Student: The target is a DUF2288 domain-containing protein from Mesorhizobium, or possibly one domain of it: MKDGGPEYAQGDRVRLLRLSDEFLSGLPEEDVAELNTLIGREWTVEEWHEELGQLEISNALSQSATIHFAWVPPEWVERIR

The starting binder is a nanobody, numbered sequentially rather than by an antibody scheme: QVQLVESGGGLVQAGGSLRLSCTASGRTFDISLVAWFRQAPGKERDRVSAILWSGGRTWYHDSVKGRFTISRDNAKNTVYLQMNSLKPEDTAVYYCAAIGRYARATRRDYDYWGQGTQVTVSS

Where do they meet?

Tutor: All structures and binding effects here are computed, not measured. The nanobody's CDR3 runs along a target strand, with backbone hydrogen bonds to I67, F69 and W71. Its Y102 nestles among the target's F23, L27, L35 and H68, while its R104 and R108 reach acidic side chains. CDR2 covers the target's E51 and L52, and CDR1 touches G26, L52 and W71.

Student: The first step is A103K, in CDR3. The alanine makes a backbone hydrogen bond with the target's F69. What happens?

Tutor: It is predicted to stabilize the complex greatly and becomes the parent, the design that later steps build on. Lysine keeps the bond and adds packing against F69. Elsewhere, binder K65 gains a salt bridge to target E51, binder R108 meets E46, and binder R27 loses its bond to G26. A long, positive side chain probably suits this aromatic ring on an acidic surface.

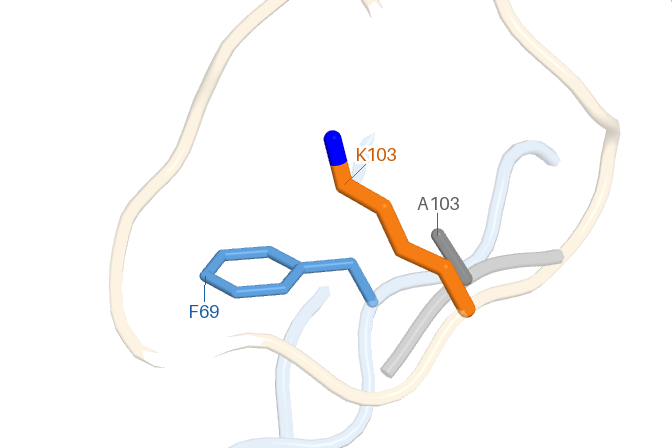
A103K beside the target's F69, with the old side chain gray, the new one orange and target residues blue. These views use one predicted model apiece and draw its polar contacts as dashes; the text follows the consensus of the predictions, so the two can differ.

Student: Next is R57I, in CDR2. The arginine hydrogen-bonds to the backbone of target E51 and rests against L52.

Tutor: The replacement is predicted to diminish binding sharply, so the parent stays. No reliable pose emerges, leaving no new contacts to read. Isoleucine may lack the reach and polarity this spot needs.

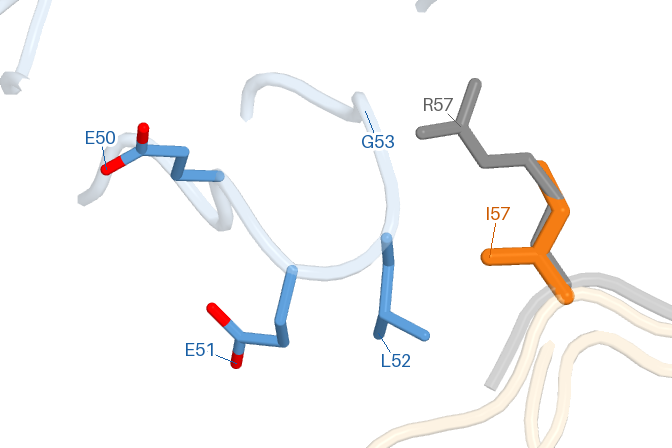
R57I with the target's E50, E51, L52 and G53.

Student: What about R108K? This CDR3 arginine lies against the target's E46, E56 and F69, with salt bridges to E47 and E56.

Tutor: That is predicted to destabilize the complex severely, and it is dropped. Lysine retains the same packing and salt bridges, so the contacts don't explain the loss.

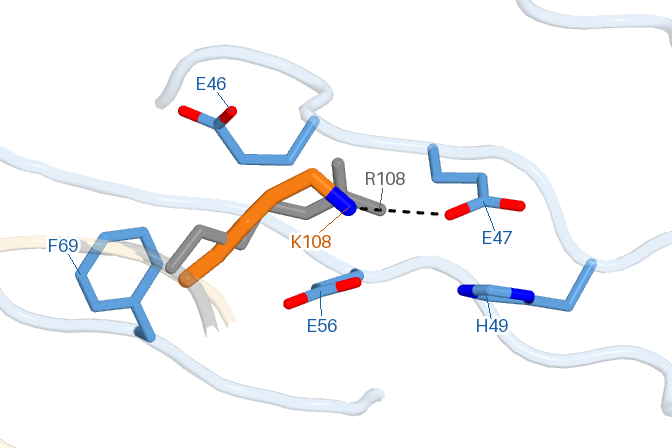
R108K among the target's E46, E47, H49, E56 and F69.

Student: And R57D, at the arginine that touches the target's E51 backbone and L52?

Tutor: Aspartate is predicted to diminish binding, though less than isoleucine, and arginine stays. It still touches L52 but loses the hydrogen bond, presumably because it is short and cannot donate one. Since neutral isoleucine fares worse, charge cannot be the whole story.

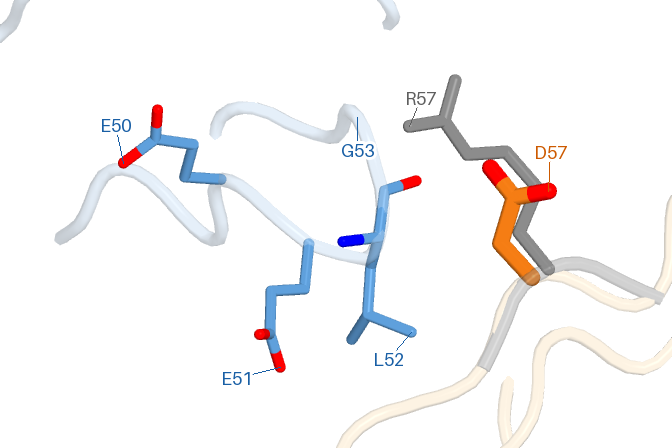
R57D near the target's E50, E51, L52 and G53.

Student: Now R57I+T106S. R57 has those same contacts, and T106 in CDR3 only grazes the target's A65, T66 and I67.

Tutor: The pair is predicted to destabilize the complex greatly and is set aside. Again there is no dependable pose. R57I behaves this way alone, so we learn little about the serine.

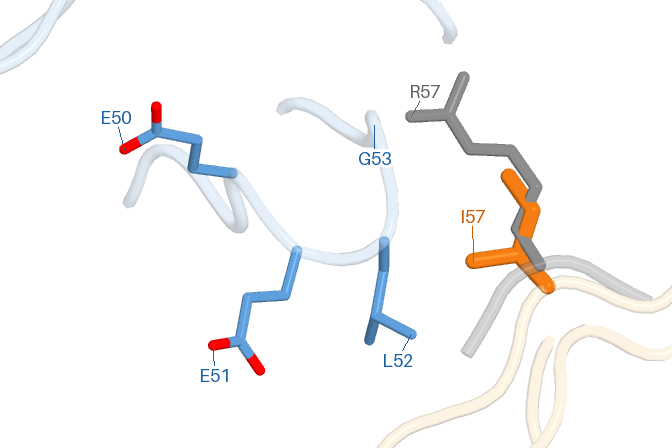
The R57I replacement beside the target's E50, E51, L52 and G53.

Student: How about L33N+D109E? L33 in CDR1 sits against the target's L52 and W71, while D109 in CDR3 has no lasting target contact.

Tutor: Together they are predicted to boost binding, and both enter the parent. N33 keeps W71 but leaves L52, and E109 likewise makes no stable contact. Binder S32 now meets W71, while binder R101 slips off L27. CDR1 may settle better around the tryptophan, but neither replacement can be credited separately.

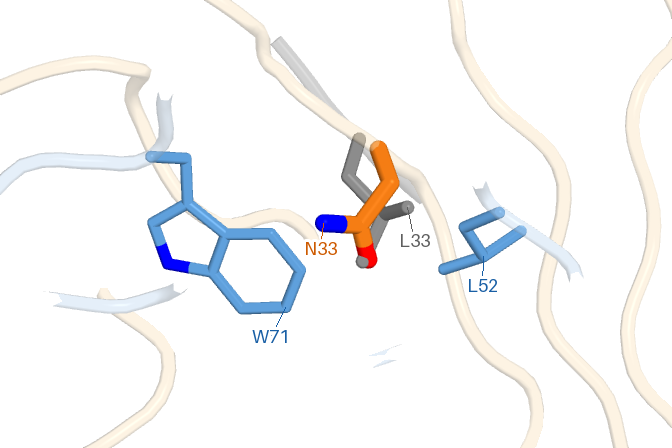
L33N with the target's L52 and W71.

Student: Then L52I+R107F. The binder's own L52, in CDR2, touches the target's L52 and Q54, and R107 in CDR3 just brushes F69.

Tutor: This combination is predicted to destabilize the complex, so the parent is unchanged. I52 keeps the target's L52 but loses Q54, F107 still hardly reaches F69, and binder A50 picks up target L52. Isoleucine's branching could fit less well, or removing a positive charge could hurt. The step cannot separate these.

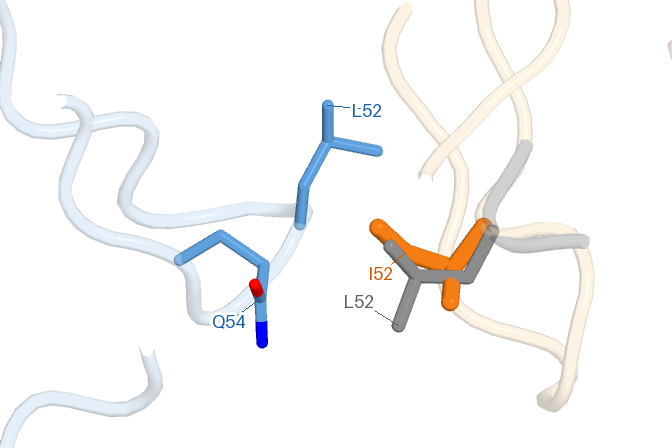
The binder's L52I beside the target's L52 and Q54.

Student: What does I99L+R101V do in CDR3? I99 leans on target W71. R101 hydrogen-bonds to the backbones of F23 and S25, packs against F23, and pairs its own backbone with W71's.

Tutor: It is predicted to diminish binding heavily and is discarded. L99 still meets W71, V101 keeps the F23 packing and backbone pairing, and binder F29 gains contact with G26. The hydrogen bonds to F23 and S25 vanish, since valine's side chain has no donor. That is a plausible cause, though I99L may contribute.

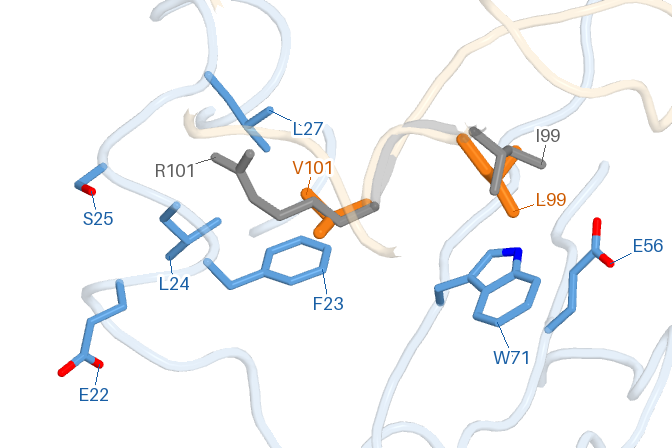
R101V and I99L with the target's E22, F23, L24, S25, L27, E56 and W71.

Student: What of R57I on the current parent, where the arginine lies against the target's L52 and G53?

Tutor: Once more it is predicted to destabilize the complex severely, and R57 remains. Isoleucine touches L52 but not G53, and target L52 loses binder W59 while gaining N33. This parent shows no R57 bond to E51, so arginine's reach and shape probably matter beyond that bond.

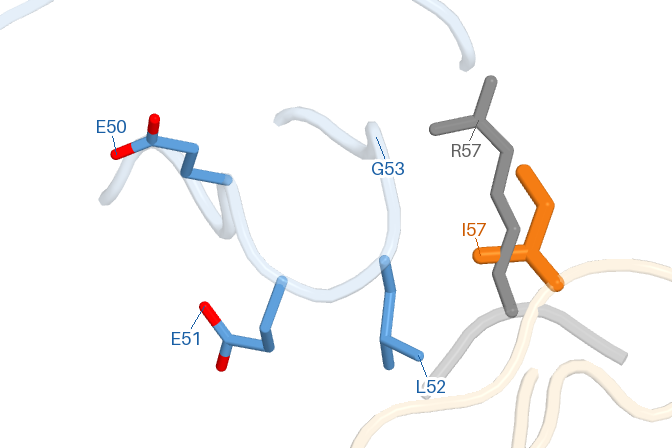
R57I alongside the target's E50, E51, L52 and G53.

Student: Next comes S32H, in CDR1, where the serine touches target W71.

Tutor: Histidine is predicted to boost binding and joins the parent. It keeps W71 and also reaches Q54, both packing and hydrogen-bonding there. Binder L52 gives up Q54, and R101 regains L27. A polar ring seems well suited to spanning a tryptophan and a glutamine.

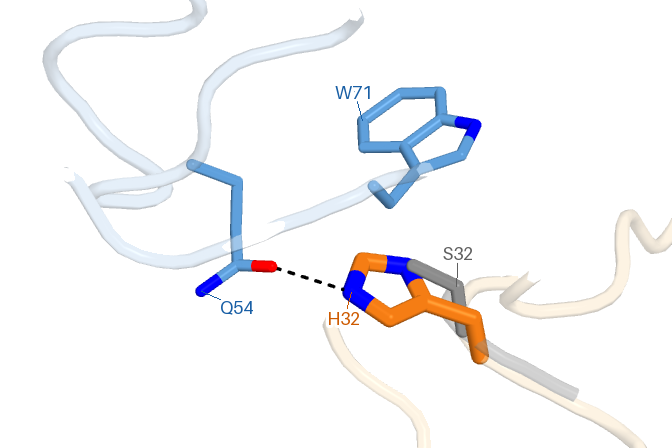
S32H with the target's Q54 and W71.

Student: And H32T, replacing that histidine against the target's Q54 and W71?

Tutor: Threonine is predicted to diminish binding greatly, so histidine stays. W71 contact survives but Q54 is lost, and new hydrogen bonds from binder R57 to the E50 backbone and from R104 to T66 don't compensate. Like serine, threonine is probably too short to span both residues.

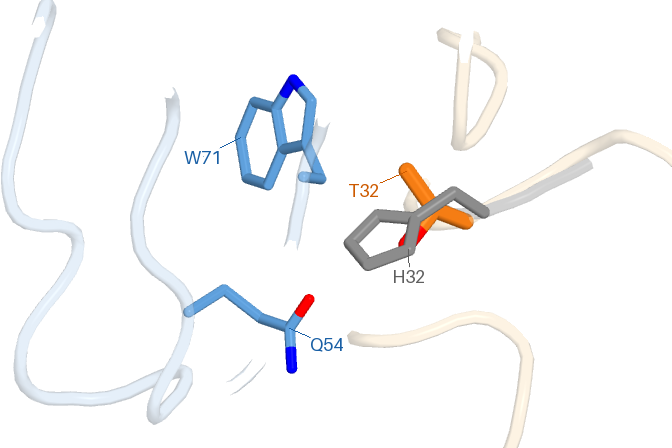
H32T next to the target's Q54 and W71.

Student: How does R108K fare on this parent? The arginine still lies on the target's E46, E56 and F69 and pairs with E47 and E56.

Tutor: This time it is predicted to leave binding essentially unchanged, and the parent keeps arginine. Lysine again preserves the contacts. Its tolerance may depend on the surrounding design, but the contacts don't say why the outcomes differ.

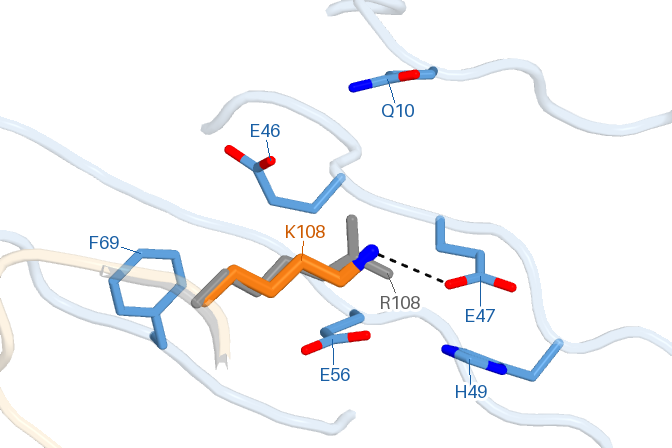
R108K with the target's Q10, E46, E47, H49, E56 and F69.

Student: Now N33E+R108Y. N33 touches target W71, and R108 sits between that acidic cluster and F69.

Tutor: These are predicted to destabilize the complex strongly, and neither is kept. E33 touches the target's L52 and W71, and binder L52 regains Q54. Y108 packs on E56 and F69 and hydrogen-bonds to E56, but the salt bridges and E46 contact disappear. Losing a positive charge while adding a negative one likely suits this acidic target poorly, though either replacement could dominate.

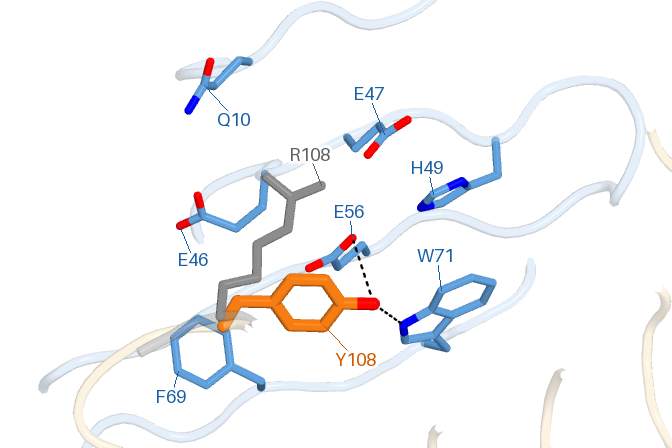
R108Y amid the target's Q10, E46, E47, H49, E56, F69 and W71.

Student: What about T58A? This CDR2 threonine only skims the target's E51 and L52.

Tutor: Binding is predicted to stay about the same, and the parent is retained. Alanine is just as peripheral, suggesting that this side chain contributes little.

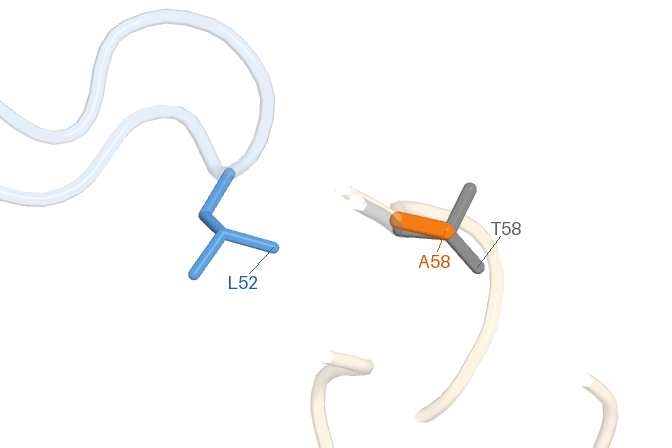
T58A near the target's L52.

Student: And N33G+R108N, changing the asparagine on target W71 and the arginine that pairs with E47 and E56?

Tutor: The pair is predicted to diminish binding drastically and is left behind. It yields no trustworthy pose. Glycine has no side chain to offer W71, and asparagine cannot form salt bridges, so either or both may be responsible.

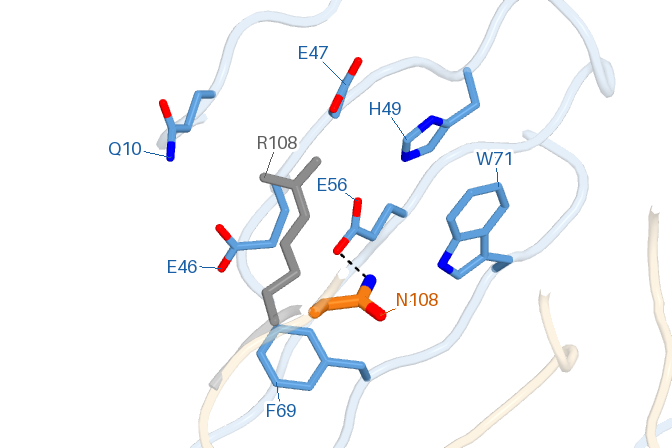
R108N with the target's Q10, E46, E47, H49, E56, F69 and W71.

Student: What happens with K103F? The lysine packs against target F69 and shares a backbone hydrogen bond with it.

Tutor: Phenylalanine is predicted to destabilize the complex, so lysine stays. Both F69 interactions persist. Binder L52 gains Q54, R104 bonds to T66, and R101 loses L27. Packing alone seems insufficient. Lysine's charge or flexibility may help, although it shows no salt bridge itself.

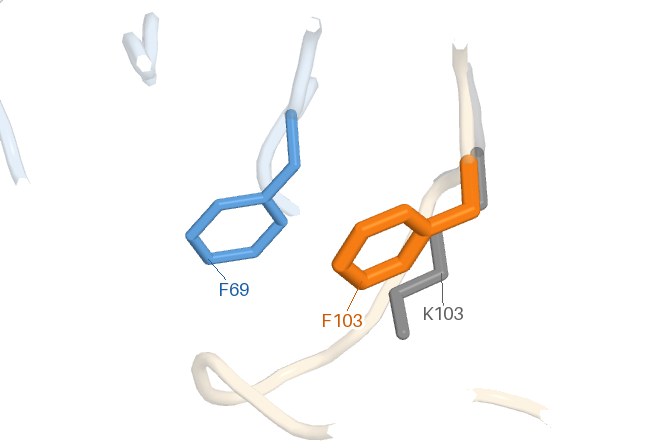
K103F beside the target's F69.

Student: Which design comes out best overall?

Tutor: The one carrying S32H+L33N+A103K+D109E, which is predicted to boost binding greatly over the start, with a confidently modelled interface: QVQLVESGGGLVQAGGSLRLSCTASGRTFDIHNVAWFRQAPGKERDRVSAILWSGGRTWYHDSVKGRFTISRDNAKNTVYLQMNSLKPEDTAVYYCAAIGRYKRATRREYDYWGQGTQVTVSS

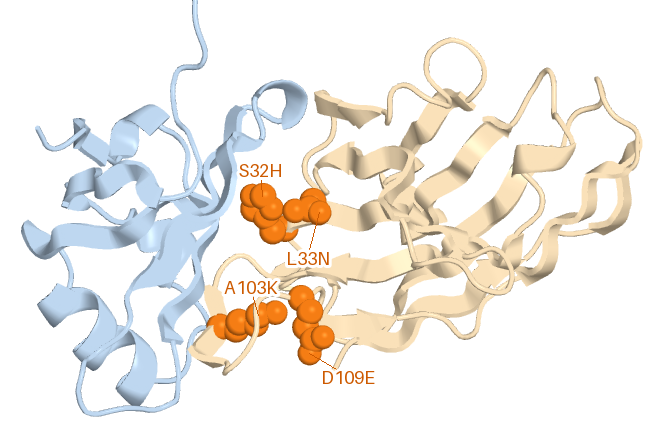
The whole final complex, with the target pale blue, the binder pale orange and side chains that differ from the start as orange spheres.

Student: So what does this target want from a binder?

Tutor: The predictions favor a CDR3 that pairs its backbone with the target's I67, F69 and W71 and presents long, positive side chains. That means lysine at binder position 103 against F69, arginine at 101 for the F23 and S25 backbones, and arginine at 108 for E47 and E56. Binder Y102 in its largely hydrophobic pocket and R104 beside E30, D31 and E34 also carry the modelled interface, though neither is varied here.

Outside CDR3, they favor histidine at 32, spanning the target's Q54 and W71, and arginine at 57, over E51, L52 and G53. Asparagine at 33 is favored only in company with E109, and position 58 tolerates alanine.

They argue against isoleucine or aspartate at 57, short side chains at 32, and alanine or phenylalanine at 103. Lysine at 108 is unreliable. Removing the positive charge at 101, 107 or 108 also looks risky, though that evidence comes only from paired replacements.